# Mutating a minibinder against an ester cyclase

The target was an ester cyclase from Actinomycetota.

Target sequence: MADALALHRKMFEVVIARDYDGLRALLHPDYVYMTSDGVEQKGADAAVAVPETYFAAFPDMAFEFPHEHAVSDSVSIIEFNASGTHTGPLGDIPATGKRASVHICNVIEVRDGLIYREREYFDTMPMLQQLGIA

Starting minibinder: MLEELYRDLVRLRKKLEKAPDDPRSRFLKTLAEKILKAIDSGGPLAKRVARDVNAAGTMEEAAAAAIRQVSPSPYTRRLAGIFARFIKEELE

In silico complex, binder last:
Amino acid sequence: MADALALHRKMFEVVIARDYDGLRALLHPDYVYMTSDGVEQKGADAAVAVPETYFAAFPDMAFEFPHEHAVSDSVSIIEFNASGTHTGPLGDIPATGKRASVHICNVIEVRDGLIYREREYFDTMPMLQQLGIA
Amino acid sequence: MLEELYRDLVRLRKKLEKAPDDPRSRFLKTLAEKILKAIDSGGPLAKRVARDVNAAGTMEEAAAAAIRQVSPSPYTRRLAGIFARFIKEELE
């Protein structure tokens, strides 16, 4: 029986380690990722692209995990803080040299012992303001 | 709608060539170039951009539609609804 919070913690562990083969191994074949703007992206490539984008933009990114919620055996919520210096490209946004810190709510749903759904919520506007873009 | 947006983006790109090299100016210039290149490509992306831009009822919606077609970035898309304001601010 999979413990959703334990699987959620393992997800962050492999992401922080940049162990993307380990990350892919945690994902259900029908995995879907929902971005903070509500757009859904299917498959493990989407899951890997997210941390790759952040680490490219913020190579020094650091994580704090102030709140973890074992909602059920199949649902977990982790609230985490991510912070770093914007020294690489962030999608279309060139490096700004500025620091940013964001509080993020990450939700997973587990099916068959694997991460079946992942949804990430945070307000991107404060981040963009910290970067001097907005 | 497409012709007006295109003209504004050409003007924006030209104005930003003379601006101080700051992160916002670089971002807006890059985004303008992406949209202009997409429109100029003549392919499926150009057709989707033209379709969505011309279906918009306001320049704000038109600029947002163009961004959604040319950028997969959720950060860039977060700004889609206010991109027309950024263009207006830079051109004024």

All structures and outcomes described here were computed, and none was measured.

1. Under F27→P + R78→H, predicted binding was far worse than for the starting design. In binder helix 2, F27 had packed against target D92, I93 and I133, while R78 in helix 5 had formed a salt bridge with target D123. The variant could not be placed reliably. Proline may have disrupted the helix, and histidine is shorter than arginine and usually uncharged.

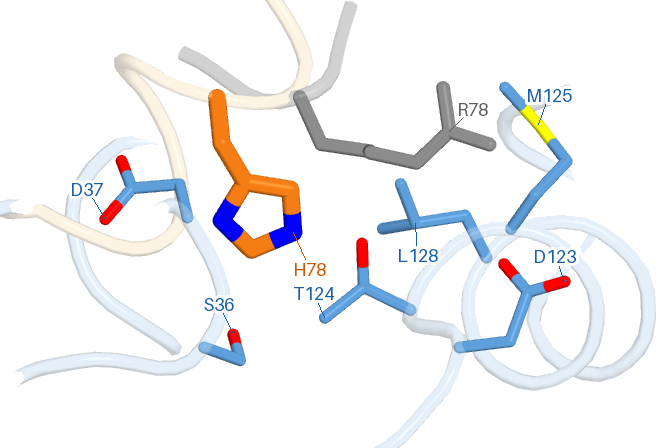
R78→H overlaid on the earlier pose near target D123, T124, M125 and L128, with the old side chain gray, the new one orange and target residues blue. These views use one predicted model apiece and draw its polar contacts as dashes; the discussion ignores those that don't recur across predictions.

2. Modelling of P23→L + F27→W placed it far below the starting design. Both positions lay in binder helix 2, where P23 had rested on target T96. No dependable pose emerged, so crowding by the larger side chains was only a possible explanation.

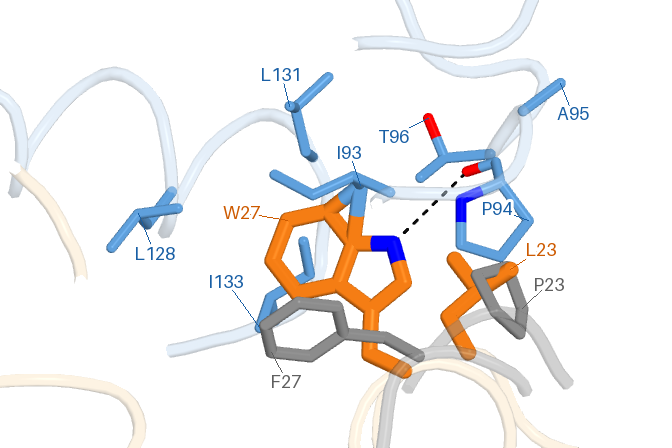
P23→L + F27→W beside target I93, P94, T96 and I133.

3. The predicted outcome of P23→L + S71→N was a less stable complex. Binder L23 reached target I133 as well as T96, but loop residue N71 lacked the serine's hydrogen bond to target D92. The pose shifted, and binder T76 and R26 lost hydrogen bonds to target D92 and the A95 backbone, respectively. These losses plausibly outweighed the new contacts.

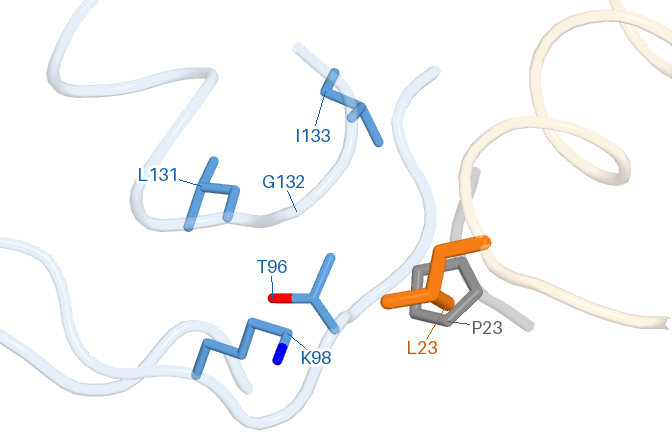
P23→L near target T96, K98 and I133.

4. With R26→M + Y75→R installed, the design was predicted to bind about equally well. Binder R26 had hydrogen-bonded to the target A95 backbone, and Y75 in helix 5 had bonded to target Y54 while lying against L90, T124 and M127. Both replacements only grazed the target. New packing elsewhere, including binder F27 on target P94, may have compensated. The starting design was kept.

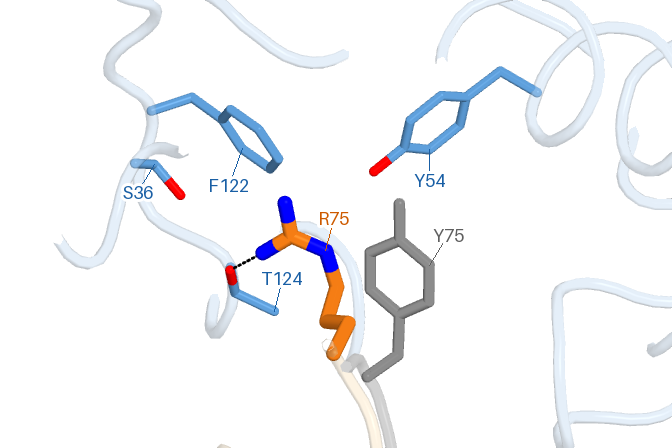
Y75→R near target S36, Y54, F122 and T124, with the old binder overlaid on the new pose.

5. R24→I + R78→M was predicted to be strongly detrimental relative to the starting design, and gave no trustworthy pose. Binder R24 in helix 2 had only brushed target G132 and I133. Methionine could mimic the hydrocarbon stem of binder R78 but not its salt bridge to target D123, making the lost charge a plausible cause.

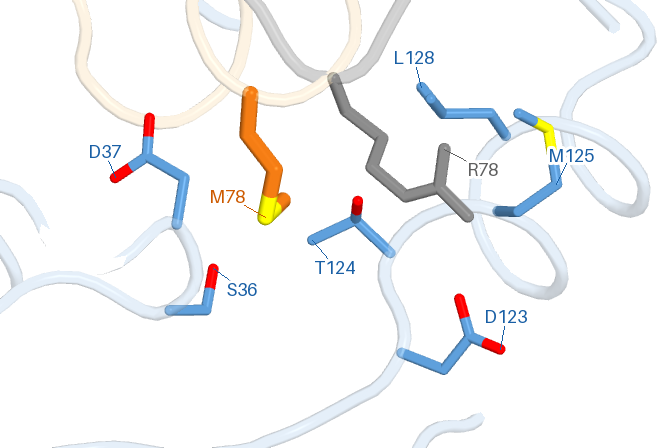
R78→M overlaid on the earlier pose, near target D37, D123, M125 and L128.

6. When P74→V + T76→V + F86→D was made in binder helix 5, expected binding was far poorer. The arrangement of the complex became uncertain. Valine lacks the hydroxyl with which binder T76 had bonded to target D92, and aspartate put a charge where binder F86 had skimmed the nonpolar target residues I133 and A134. Either could have mattered, as could losing the proline.

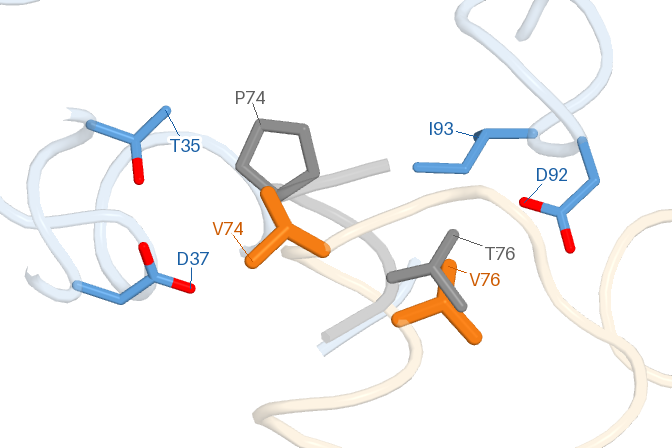
P74→V + T76→V near target T35, D37, D92 and I93.

7. Under F27→N + E60→G + Y75→F, predicted binding was better, and this became the best design so far. Binder F75 gave up the hydrogen bond to target Y54 but extended its packing to I93, F122 and L128, suggesting that a plain aromatic ring suited this largely hydrophobic patch. Binder N27 kept only target I133, and position 60 in helix 4 made no lasting contact. The separate contributions were unresolved.

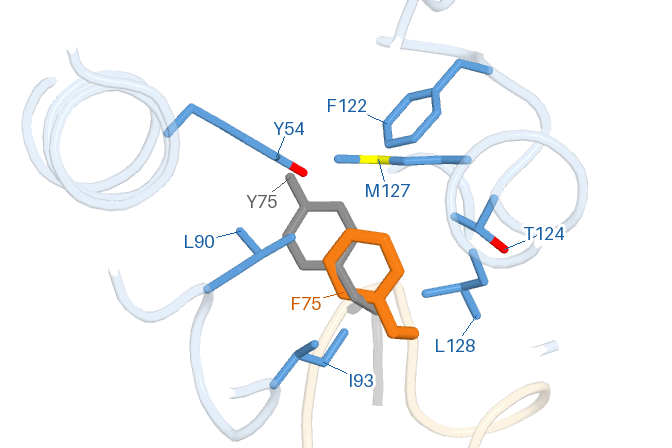
Y75→F among target Y54, L90, I93, F122, M127 and L128.

8. Modelling of R26→E + K34→R + F75→L placed it far below variant 7. In binder helix 2, R34 preserved the salt bridge to target D92, and E26 remained peripheral. The smaller L75 retained only target L90, and in the shifted pose binder R78 lost its salt bridge to target D123. Reduced packing at position 75 probably contributed.

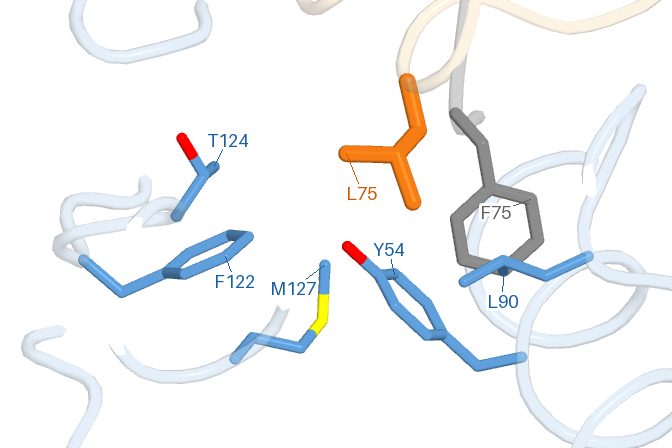
F75→L near target Y54, L90, F122 and M127, with the old binder overlaid on the new pose.

9. The computed outcome of P23→T + N27→F + S71→H was a greatly destabilized complex, with no reliable pose. The mutations removed the binder proline that had rested on target T96 and the serine that had bonded to target D92. Restoring the original F27 did not rescue the combination.

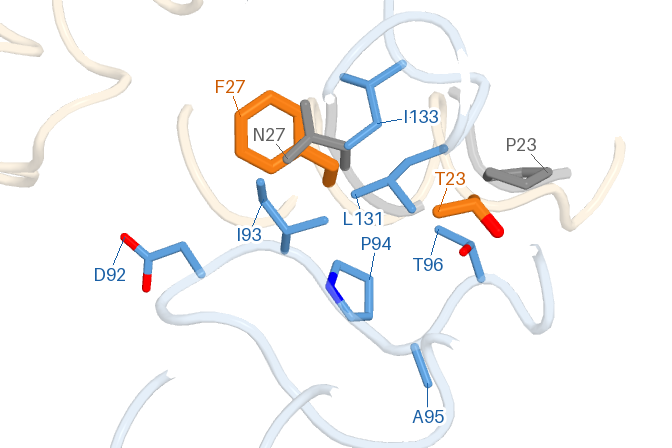
P23→T + N27→F beside target D92, I93, P94, T96 and I133.

10. With P23→I + L31→I + F75→L installed, the design was predicted to be a far inferior binder, and its placement was unresolved. Binder L31 in helix 2 had made no persistent contact, whereas P23 had met target T96 and F75 had covered the patch around target M127. Keeping all these positions hydrophobic was apparently insufficient.

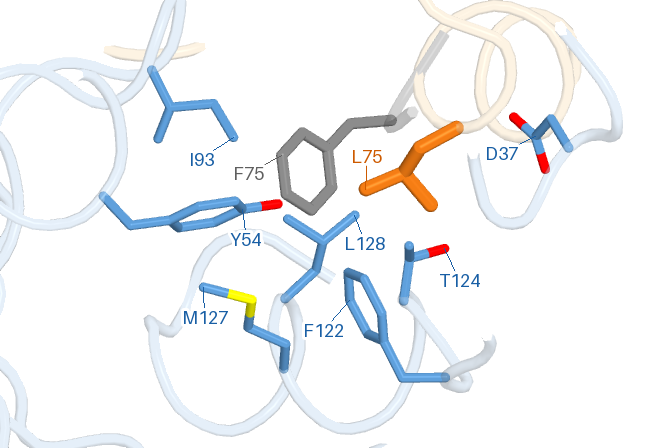
F75→L overlaid on the earlier pose, near target Y54, I93, F122 and M127.

11. N27→F + T30→V was predicted to be beneficial relative to variant 7, and became the best design so far. Binder F27 spread across target D92, I93, P94 and I133, where asparagine had reached only I133. One helical turn away, binder V30 kept target P94 and added D92. The pair probably gave helix 2 a broader nonpolar face against the target loops.

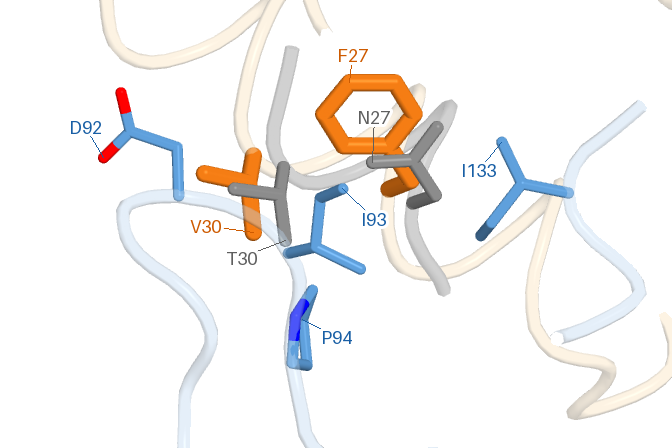
N27→F + T30→V beside target D92, I93, P94 and I133.

12. When R26→Y + F75→Y was made, expected binding was far poorer than for variant 11. Binder Y26 settled on target P94, but the pose moved and binder V30 lost that residue. Binder Y75 gained target I93 while losing Y54, F122, T124 and L128. Either the new ring or the added hydroxyl could have driven the rearrangement.

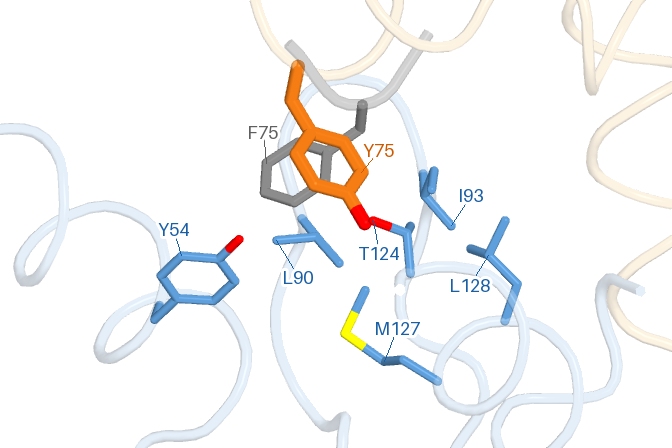
F75→Y near target Y54, L90, I93 and M127, with the old binder overlaid on the new pose.

13. Under S71→H + F75→M, predicted binding was far worse. Binder H71 still hydrogen-bonded to target D92, but in the altered pose M75 lay against only target L90 and I93. The flexible methionine may have been a poor substitute for the broad ring, although the bulkier histidine could also have displaced the binder.

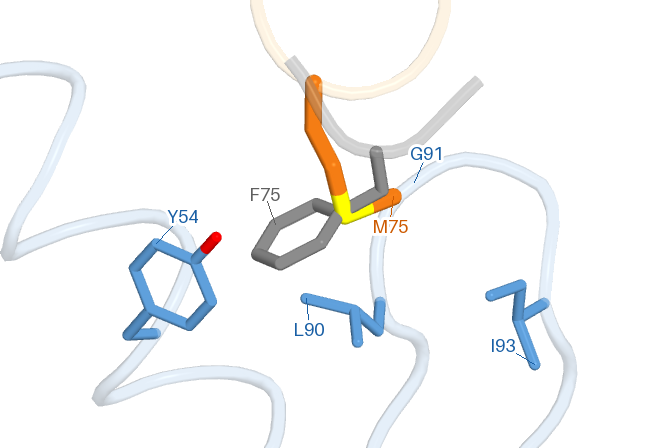
F75→M near target Y54, L90, G91 and I93, with the old binder overlaid on the new pose.

14. Modelling of A19→N + L79→N placed it above variant 11, making it the best design so far. The local contacts did not explain this: binder loop position 19 made no steady contact, and N79 in helix 5 traded leucine's packing on target L128 for a glancing approach to T124. The gain may have come from a shift in pose, in which binder R24 bonded to the target I133 backbone, and binder L31 and S73 met target D92 and G91, respectively.

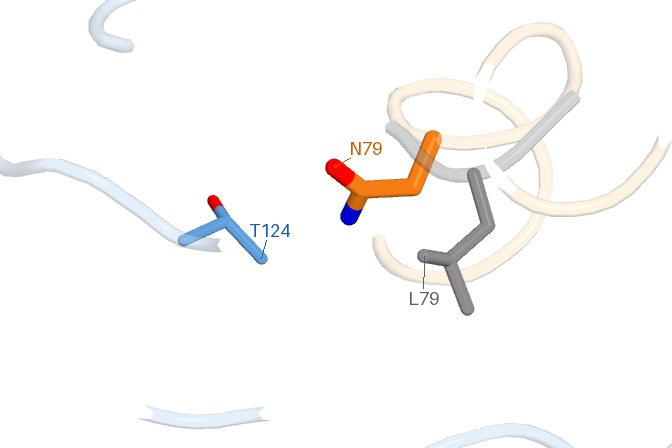
L79→N near target T124, with the old binder overlaid on the new pose.

15. The predicted outcome of V49→I + F75→Y + N79→L was a much less stable complex than that of variant 14. Binder Y75 bonded to target Y54 and binder L79 regained target L128, while position 49 in helix 3 stayed out of the interface. However, the pose shifted, removing contacts of binder L31, S73 and T76 with target G91 and D92. That grip on the loop may have mattered more than the added packing.

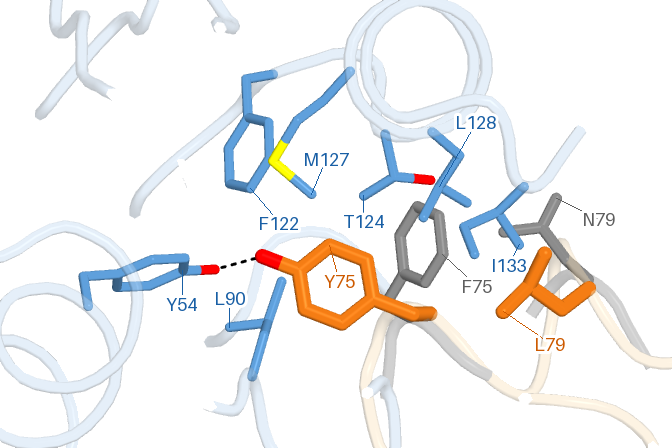
F75→Y + N79→L near target Y54, L90, M127 and L128, with the old binder overlaid on the new pose.

16. With E17→R + F75→Y installed, the design was predicted to be a roughly equivalent binder, and was not carried forward. Position 17 in binder helix 1 made no sustained contact. Binder Y75 lay against target T53, Y54 and L90, where phenylalanine had met L90, I93 and M127. Tyrosine thus seemed tolerable here, depending on the accompanying mutations.

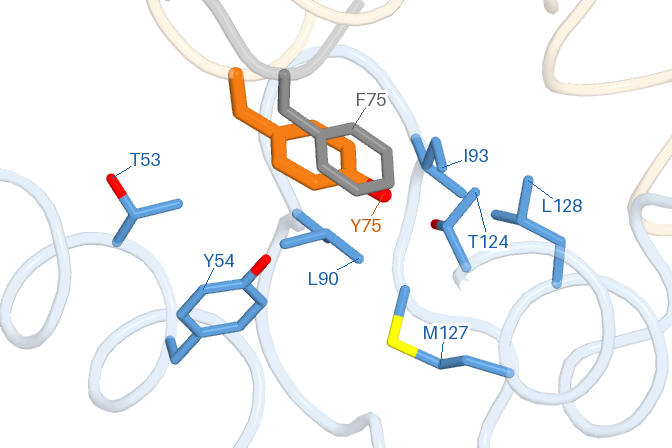
F75→Y among target T53, Y54, L90, I93 and M127.

17. E3→A + R68→Q was predicted to be about neutral, and variant 14 was retained. Neither position, in binder helices 1 and 4, engaged the target consistently before or after mutation, which probably explained the lack of effect.

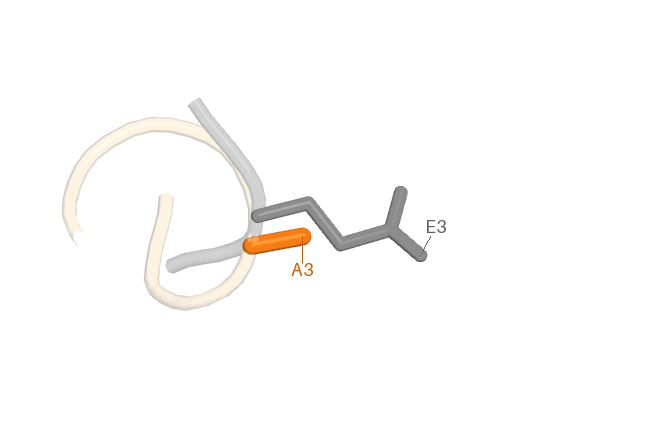
E3→A, with no target residue close enough to be drawn.

18. When F27→W + L31→V + R78→Q was made, expected binding was far poorer. Binder W27 lost target P94, while binder V31 kept target D92. Binder Q78 gained target F122 but lacked the arginine's hydrogen bond to Y54 and its contact with D37. Binder R24 and T76 also lost their bonds to the target backbone, suggesting that the cost was spread across both helices.

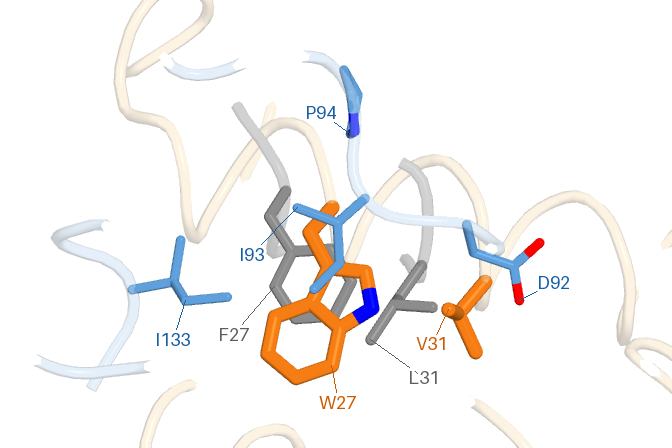
F27→W + L31→V beside target D92, I93, P94 and I133.

The best design overall was variant 14, carrying A19→N + T30→V + E60→G + Y75→F + L79→N. It was predicted to bind far better than the starting design, and its interface was modelled with confidence.

Final sequence: MLEELYRDLVRLRKKLEKNPDDPRSRFLKVLAEKILKAIDSGGPLAKRVARDVNAAGTMGEAAAAAIRQVSPSPFTRRNAGIFARFIKEELE

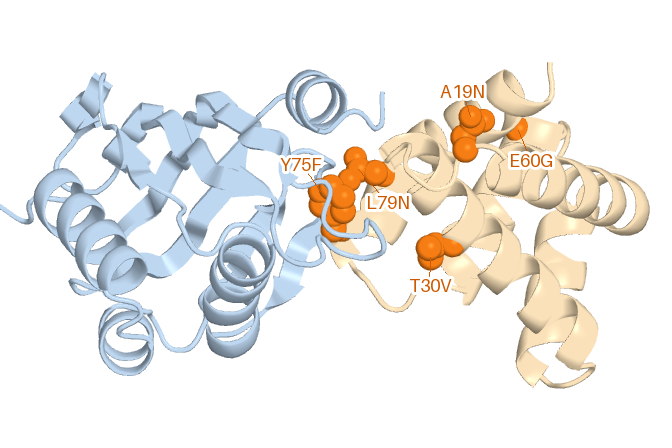
The final complex, with the target pale blue, the binder pale orange and side chains that differ from the start as orange spheres.

The predictions favored a binder that combined a polar grip on target D92 with aromatic packing nearby. In the final model, D92 received a salt bridge from binder K34 and hydrogen bonds from the small hydroxyl-bearing residues S71 and T76. Binder F27 covered target I93, P94 and I133, binder F75 met target L90, I93 and M127, and binder F83 and F86 lay against target L128. Arginines added hydrogen bonds, from binder R24 and R26 to the target backbone and from binder R78 to target Y54. Proline at binder position 23 packed against target T96. Valine at 30 and asparagine at 79 were favored in combination with other mutations, though neither made a prominent final contact.

The predictions disfavored every variant that replaced binder P23, S71 or R78, put proline or tryptophan at 27, or put leucine or methionine at 75. Tyrosine at 75 at best matched phenylalanine. Because every variant combined mutations, these preferences were inferred from recurring patterns and were not established for any single residue.